The starting design is a helical minibinder of 90 residues that lays its fourth helix against a carrier domain-containing protein from Streptomyces, with its third helix alongside. Structures and outcomes here are all computed: each verdict comes from a score given to a predicted interface, with no experiment behind it.

Target sequence: MTGPRADAELSAVLDVIRGLLPGPVSPWGPERADDPLADLGFDSLRTVRLLVEVETALDVELPQDRVTADTFRTARTLAEAVHETRRAHG

Starting binder sequence: SLREYIRAADKFARELSEIIEGFRPGAQEALEEAMDEVKELLAKNEVDEVGDVLEEFFANFEDLPPEKRQAALRAQFAFLRELLRIEKAQ

Backbone model:
Amino acid sequence: MTGPRADAELSAVLDVIRGLLPGPVSPWGPERADDPLADLGFDSLRTVRLLVEVETALDVELPQDRVTADTFRTARTLAEAVHETRRAHG
Amino acid sequence: SLREYIRAADKFARELSEIIEGFRPGAQEALEEAMDEVKELLAKNEVDEVGDVLEEFFANFEDLPPEKRQAALRAQFAFLRELLRIEKAQ
């Protein structure tokens, strides 16, 4: 669990996901952080769009060695990967 | 440009061909068919529809060994990032 340390990244990731959802959203909030992206309707292209938009929003570039199935499983796992990348460069 | 799209698709197809080499009969033919469809979509600048084709293709390869699935994921993300870059530049 990376709770408060990744809160800014998680908030940004959730905001971007909300804008990319393929259909109407249920109540949206931080409780969705652990929902699998596949269950939210994210195919591979939408997932790459999510990454690109998150990278733009947070001024970061995720390295290829972080491109793993685990990274893109949920909003939280993506936020953690991005947070770790930002700490390494910041 | 269409030339940039085709170059990216050919690189991706070669990477995937190596990853699935020897996995099962018909795998190379399935890849060729999927990539032909991808190229037809790219000729129409229909980048979003490429995601659907790839999703359908990879649904048949979920039983690849973990290291091969990882390699395929990285190749796919690199390809899709390049498609989004080409789309944006137009």

On binder helix 4, Phe77 rests against target Thr47, Val48, Val67 and Phe72, while Leu80 and Leu84 cover target Leu45 and Val48. Binder Gln70, Leu73 and Arg74 meet the target loop around Val67, and Gln76 hydrogen-bonds to target Ser44. Salt bridges join binder Arg81 to target Glu55, and binder Asp48 and Glu87 to target Arg49. On helix 3, binder Asp52 and Glu55 lie near the like-charged target Asp43.

Each variant is built on and compared with the reference, meaning the best design so far.

## Variant 1: L80F and L84H

With L80F and L84H, the modelled interface deteriorates sharply. Both leucines lay against target Leu45 and Val48, with Leu80 also reaching target Ser44 and Leu84 target Arg49. The variant cannot be placed reliably on the target. A bulky phenyl ring and a more polar imidazole may fit this aliphatic surface poorly, but their effects cannot be separated.

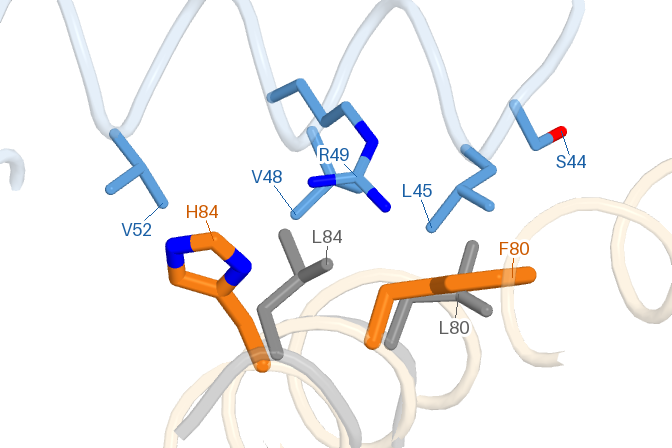
L80F and L84H laid onto the earlier pose, with old side chains gray, new ones orange, and target Ser44, Leu45, Val48, Arg49 and Val52 blue. The close-ups each come from a single predicted structure, whose polar contacts are dashed; only those that persist from model to model count as bonds in the text.

## Variant 2: Q76W

Q76W is inferior by the score. The glutamine's hydrogen bond to target Ser44 gives way to tryptophan packing against target Val48, and binder Arg81 gains a hydrogen bond to the backbone of target Leu62. The large ring apparently suits this spot less well than a polar amide, despite the new contacts.

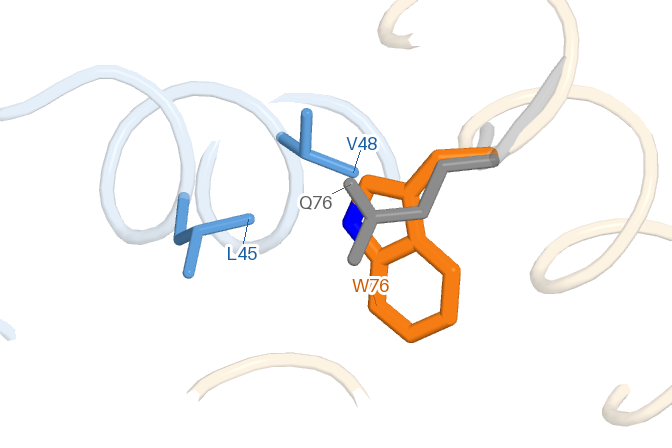
Q76W near target Leu45 and Val48, with the old binder laid onto the new pose.

## Variant 3: F77Y and L83V

Together, F77Y and L83V are far superior by the score, and this variant becomes the reference. Tyr77 keeps the phenylalanine's contacts with target Thr47, Val48, Val67 and Phe72, while neither residue at binder position 83 holds a lasting contact. Elsewhere, binder Val47 now meets target Leu45, and binder Leu73 leaves target Val67. Tyrosine preserves the aromatic packing and adds a hydroxyl, but the contacts do not explain so large a gain or show which substitution supplies it.

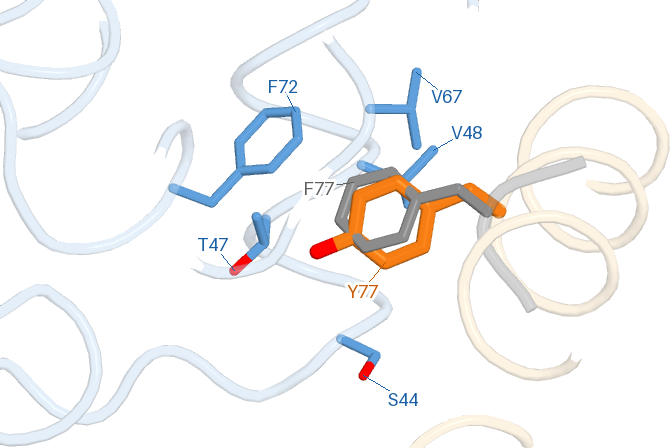
F77Y among target Ser44, Thr47, Val48, Val67 and Phe72.

## Variant 4: K39Y

K39Y, on binder helix 2, makes the modelled interface deteriorate. Neither lysine nor tyrosine engages the target consistently, so the contacts offer no explanation.

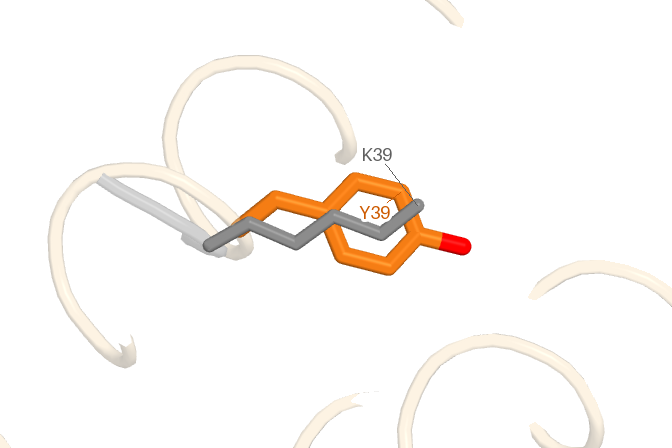
K39Y, with no target residue close enough to draw.

## Variant 5: R74G

R74G leaves the score about level and is not carried forward. Arg74 lay against target Val67 and hydrogen-bonded to its backbone and that of target Gln64; glycine does neither. Binder Gln70 and Val47 lose contacts too. However, binder Tyr77 gains target Ser44 and Thr68, and binder Arg81 gains target Leu51, which may offset the losses.

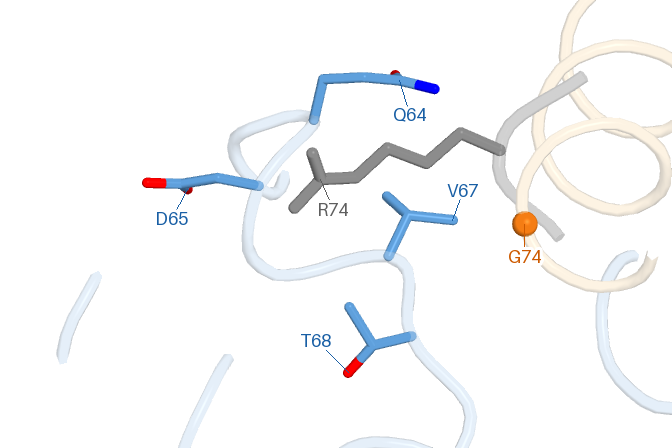
R74G beside target Gln64, Asp65, Val67 and Thr68.

## Variant 6: R81N

The R81N variant is far inferior by the score. Arg81 formed a salt bridge with target Glu55, and after the substitution no dependable binding mode emerges. Asparagine is short and neutral, so it probably lacks both the reach and the charge for this site.

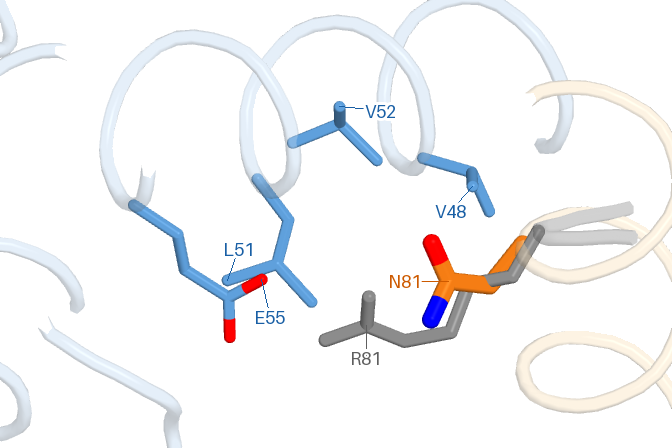
R81N with target Val48, Leu51, Val52 and Glu55.

## Variant 7: R74M and L80E

Combining R74M with L80E causes a steep deterioration of the modelled interface, and the binder's placement becomes uncertain. Methionine cannot make the arginine's hydrogen bonds to the target backbone, and glutamate puts a charge where leucine covered target Ser44, Leu45 and Val48. Since glycine was tolerated at binder position 74, L80E is the likelier cause, although it is not tested alone.

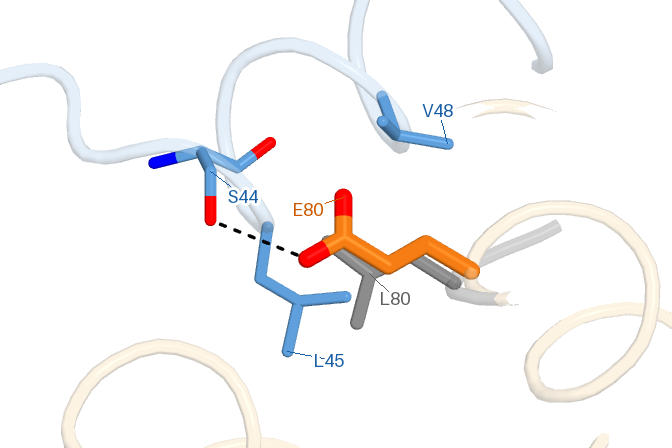
L80E facing target Ser44, Leu45 and Val48.

## Variant 8: E82S

With E82S the modelled interface improves, giving a new reference. This helix 4 position has no persistent target contact before or after. Binder Arg81 gains packing against target Val48 and Leu51, and binder Glu55 hydrogen-bonds to the backbone of target Ser44, while binder Gln76 loses its bond to that serine. The benefit seems indirect, perhaps because removing an adjacent negative charge lets Arg81 settle differently.

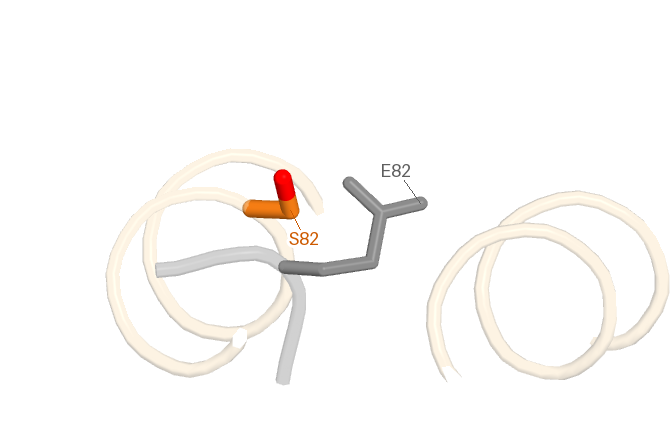
E82S, with no target residue near enough to be shown.

## Variant 9: R81Y and L84F

R81Y plus L84F is far inferior by the score. Arg81 had bridged to target Glu55, lain along target Val48 and Leu51, and hydrogen-bonded to target Gln64 and the Leu62 backbone. Tyr81 instead touches target Val52 and Glu55, with a hydrogen bond replacing the salt bridge. Phe84 keeps the leucine's partners, so losing the arginine is a plausible cause, though a poorer fit of the phenylalanine cannot be excluded.

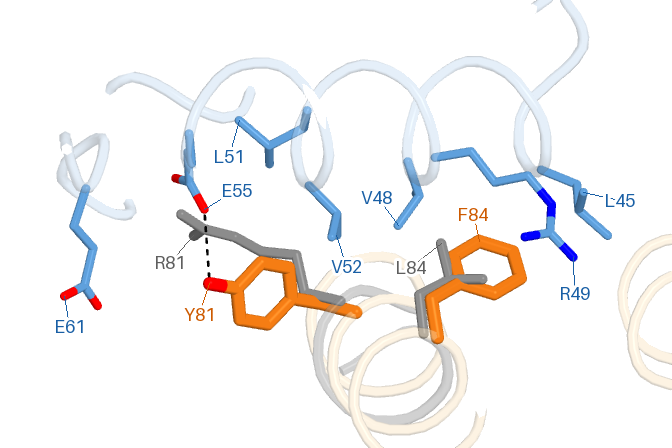
R81Y and L84F with target Leu45, Val48, Arg49, Leu51, Val52, Glu55 and Glu61.

## Variant 10: Y77Q and E87K

Under Y77Q and E87K the modelled interface deteriorates severely, and the prediction settles on no trustworthy arrangement. Glutamine removes the ring that sat against target Val48, Val67 and Phe72. Lysine puts a positive charge where glutamate paired with target Arg49. Either could account for the loss.

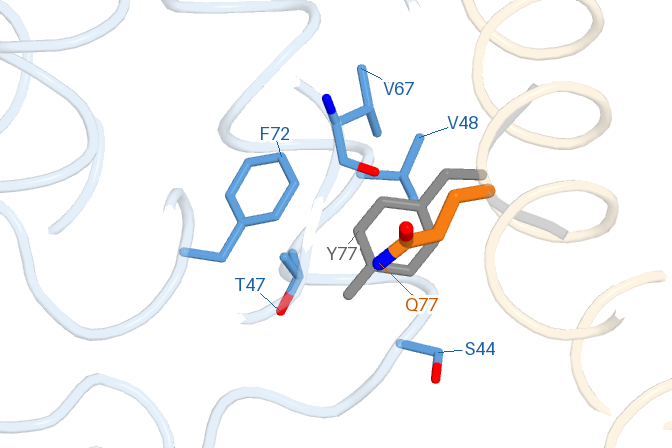
Y77Q with target Ser44, Thr47, Val48, Val67 and Phe72.

## Variant 11: R85H

R85H proves inferior by the score. In the reference, binder Arg85 forms salt bridges with target Glu55 and Glu61, whereas the shorter, mostly neutral histidine holds neither. Binder Arg81 also loses its packing and its bond to target Gln64, although binder Gln76 regains target Ser44. This acidic patch appears to prefer a long, positive side chain.

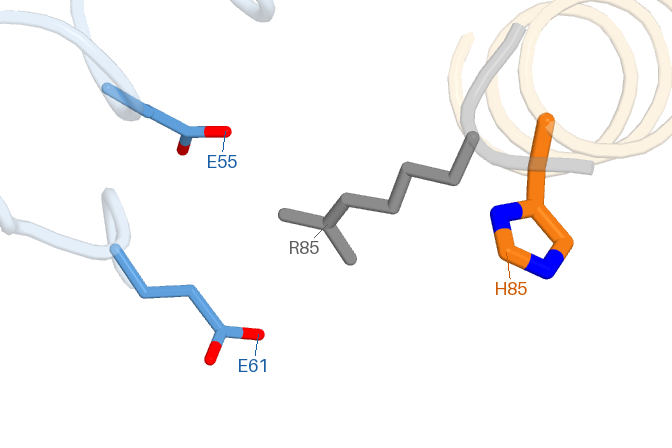
R85H opposite target Glu55 and Glu61.

## Variant 12: Y77R

Y77R brings a large deterioration of the modelled interface. Arginine still touches target Val48 and Val67 but loses target Thr47 and Phe72. The binder shifts, and its helix 3 gives up contacts with target Ser44 and Leu45. A flexible, charged side chain is probably a poor substitute for a ring in this largely nonpolar site.

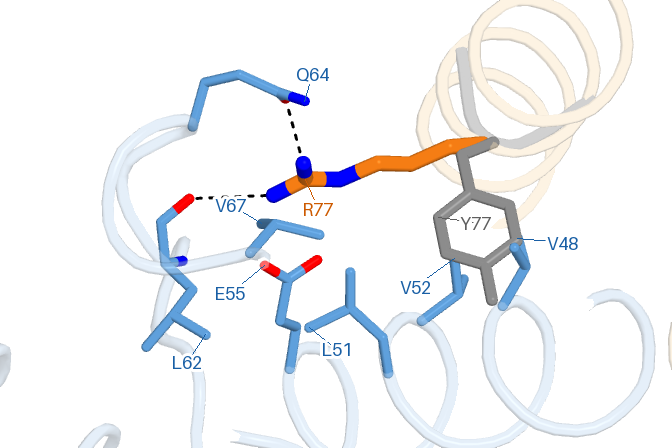
Y77R with target Val48, Leu51, Val52, Glu55, Leu62, Gln64 and Val67, the old binder laid onto the new pose.

## Variant 13: A78K and R81K

The pair A78K and R81K is far inferior by the score. Lys78, like alanine, only grazes target Gln64. Lys81 keeps the salt bridge to target Glu55 and lies against target Leu51 and Val52, but lacks the hydrogen bonds to target Leu62 and Gln64. Charge alone may not replace arginine's branched set of hydrogen-bond donors, though Lys78 could also contribute.

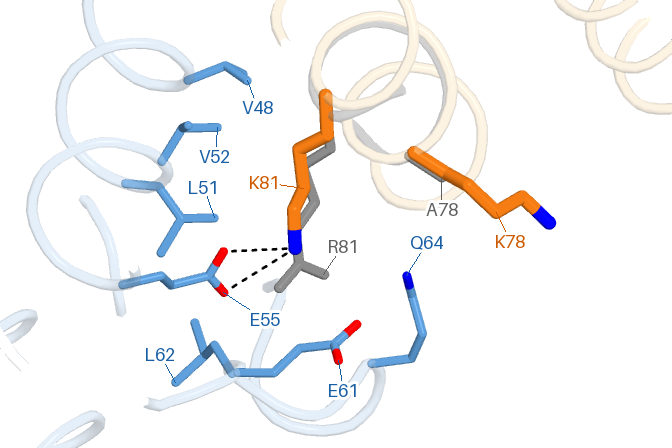
R81K and A78K with target Val48, Leu51, Val52, Glu55, Glu61, Leu62 and Gln64.

## Variant 14: A78D

After A78D, the modelled interface deteriorates. Aspartate has no more contact with target Gln64 than alanine had, and binder Arg81 loses its hydrogen bond to that residue. A carboxylate one helical turn from the arginine may disturb it while adding nothing of its own.

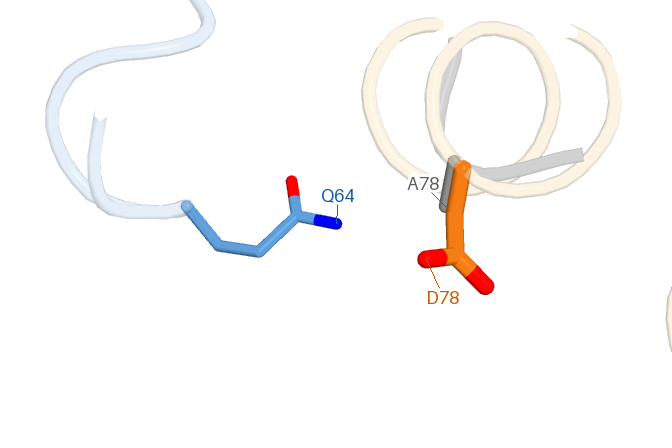
A78D next to target Gln64.

## Variant 15: A78L

A78L is superior by the score and joins the reference. Where alanine hardly reached target Gln64, leucine rests against both it and target Val67. The added nonpolar contact seems to outweigh what binder Arg81 gives up, namely its packing with target Val48 and Leu51 and its bond to target Gln64.

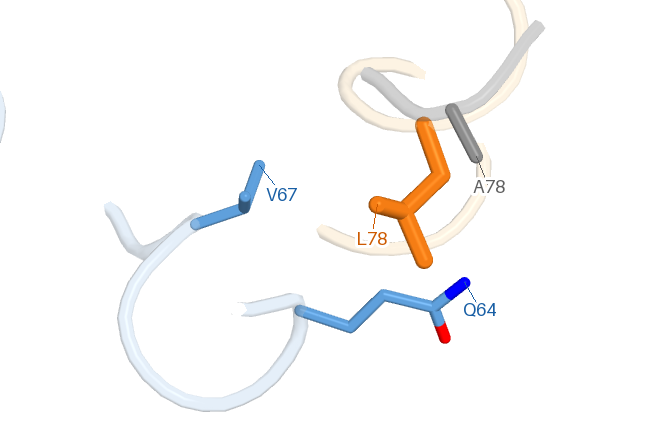
A78L next to target Gln64 and Val67.

## Variant 16: E21K and D52E

With E21K and D52E the score is essentially unchanged, so the reference stands. Binder position 21 is in a loop and position 52 is on helix 3. Neither has a stable target contact in the reference or the variant, consistent with the neutral result.

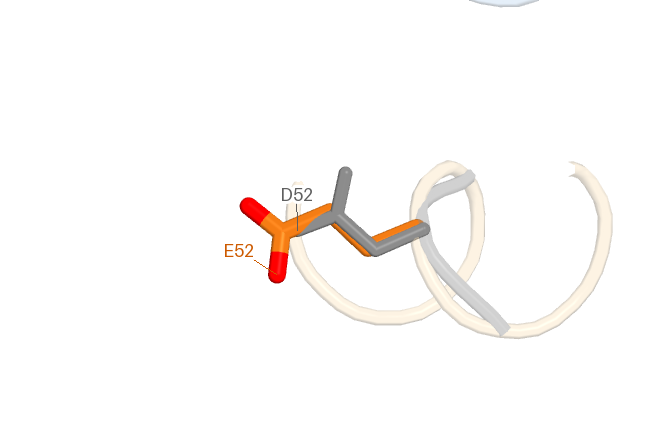
D52E, with no target residue within drawing range.

## Variant 17: G51F

G51F, on binder helix 3, is far inferior by the score. Glycine only brushed target Leu45; phenylalanine lies against target Arg49, and the binder moves. New contacts appear, including a salt bridge from binder Glu55 to target Arg46, but binder Tyr77 loses target Thr68 and Phe72, and binder Asp48 loses target Leu45. The ring probably acts as a wedge where there is little room.

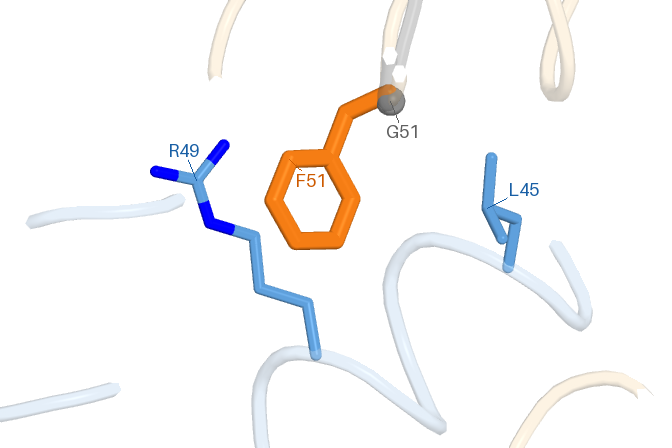
G51F near target Leu45 and Arg49, with the old binder laid onto the new pose.

## Variant 18: Y77I and E87Y

Y77I with E87Y makes the modelled interface deteriorate greatly. Ile77 retains target Val48, Val67 and Phe72 but not Ser44 or Thr68. Tyr87 offers nothing in place of the salt bridge to target Arg49, and binder Lys88 loses target Glu53 and Thr56. New packing by binder Leu73, Arg74 and Leu84 evidently does not compensate, and the loss cannot be assigned to one substitution.

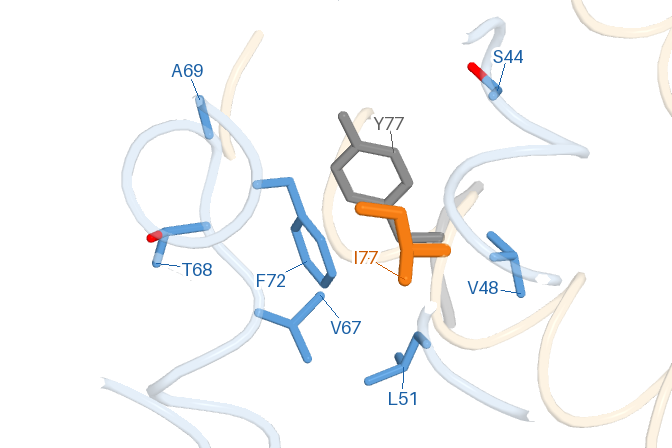
Y77I among target Ser44, Val48, Leu51, Val67, Thr68, Ala69 and Phe72.

## The resulting design

The best design overall is variant 15, which carries F77Y, A78L, E82S and L83V. It is far superior to the start by the score, and its interface is predicted with confidence.

Final binder sequence: SLREYIRAADKFARELSEIIEGFRPGAQEALEEAMDEVKELLAKNEVDEVGDVLEEFFANFEDLPPEKRQAALRAQYLFLRSVLRIEKAQ

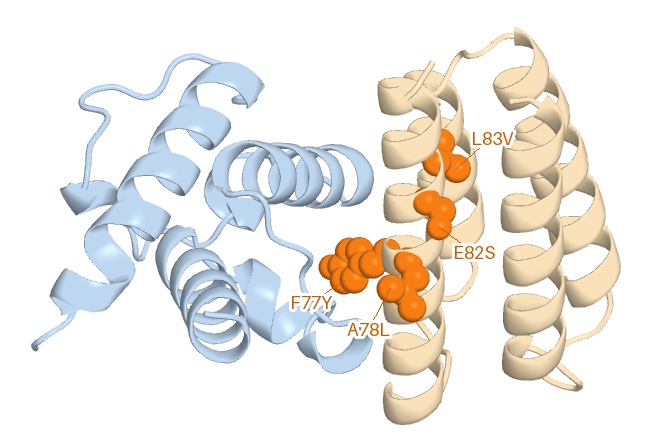
The whole final complex, with the target pale blue, the binder pale orange, and side chains that differ from the start as orange spheres.

## What this target wants from a binder

The predictions favor a helix with a nonpolar face over target Leu45, Val48, Val67 and Phe72. On the binder, that means an aromatic ring at position 77, tyrosine in the best design, and leucines at 78, 80 and 84. Of these leucines, only Leu78 is supported by a single substitution.

Around that face, the predictions favor complementary charges. Binder Arg81 and Arg85 serve the acidic patch of target Glu55 and Glu61, and every variant replacing either is inferior by the score. Binder Asp48 and Glu87 pair with target Arg49, and binder Lys88 with target Glu53. Binder Arg74 appears dispensable, and serine is preferred to glutamate at 82 despite having no steady contact.

The changes to avoid, by these predictions, are bulk at binder position 51, tryptophan at 76, shorter or neutral replacements for the arginines at 81 and 85, and charged or strongly polar side chains in the nonpolar face at 77, 78 and probably 80.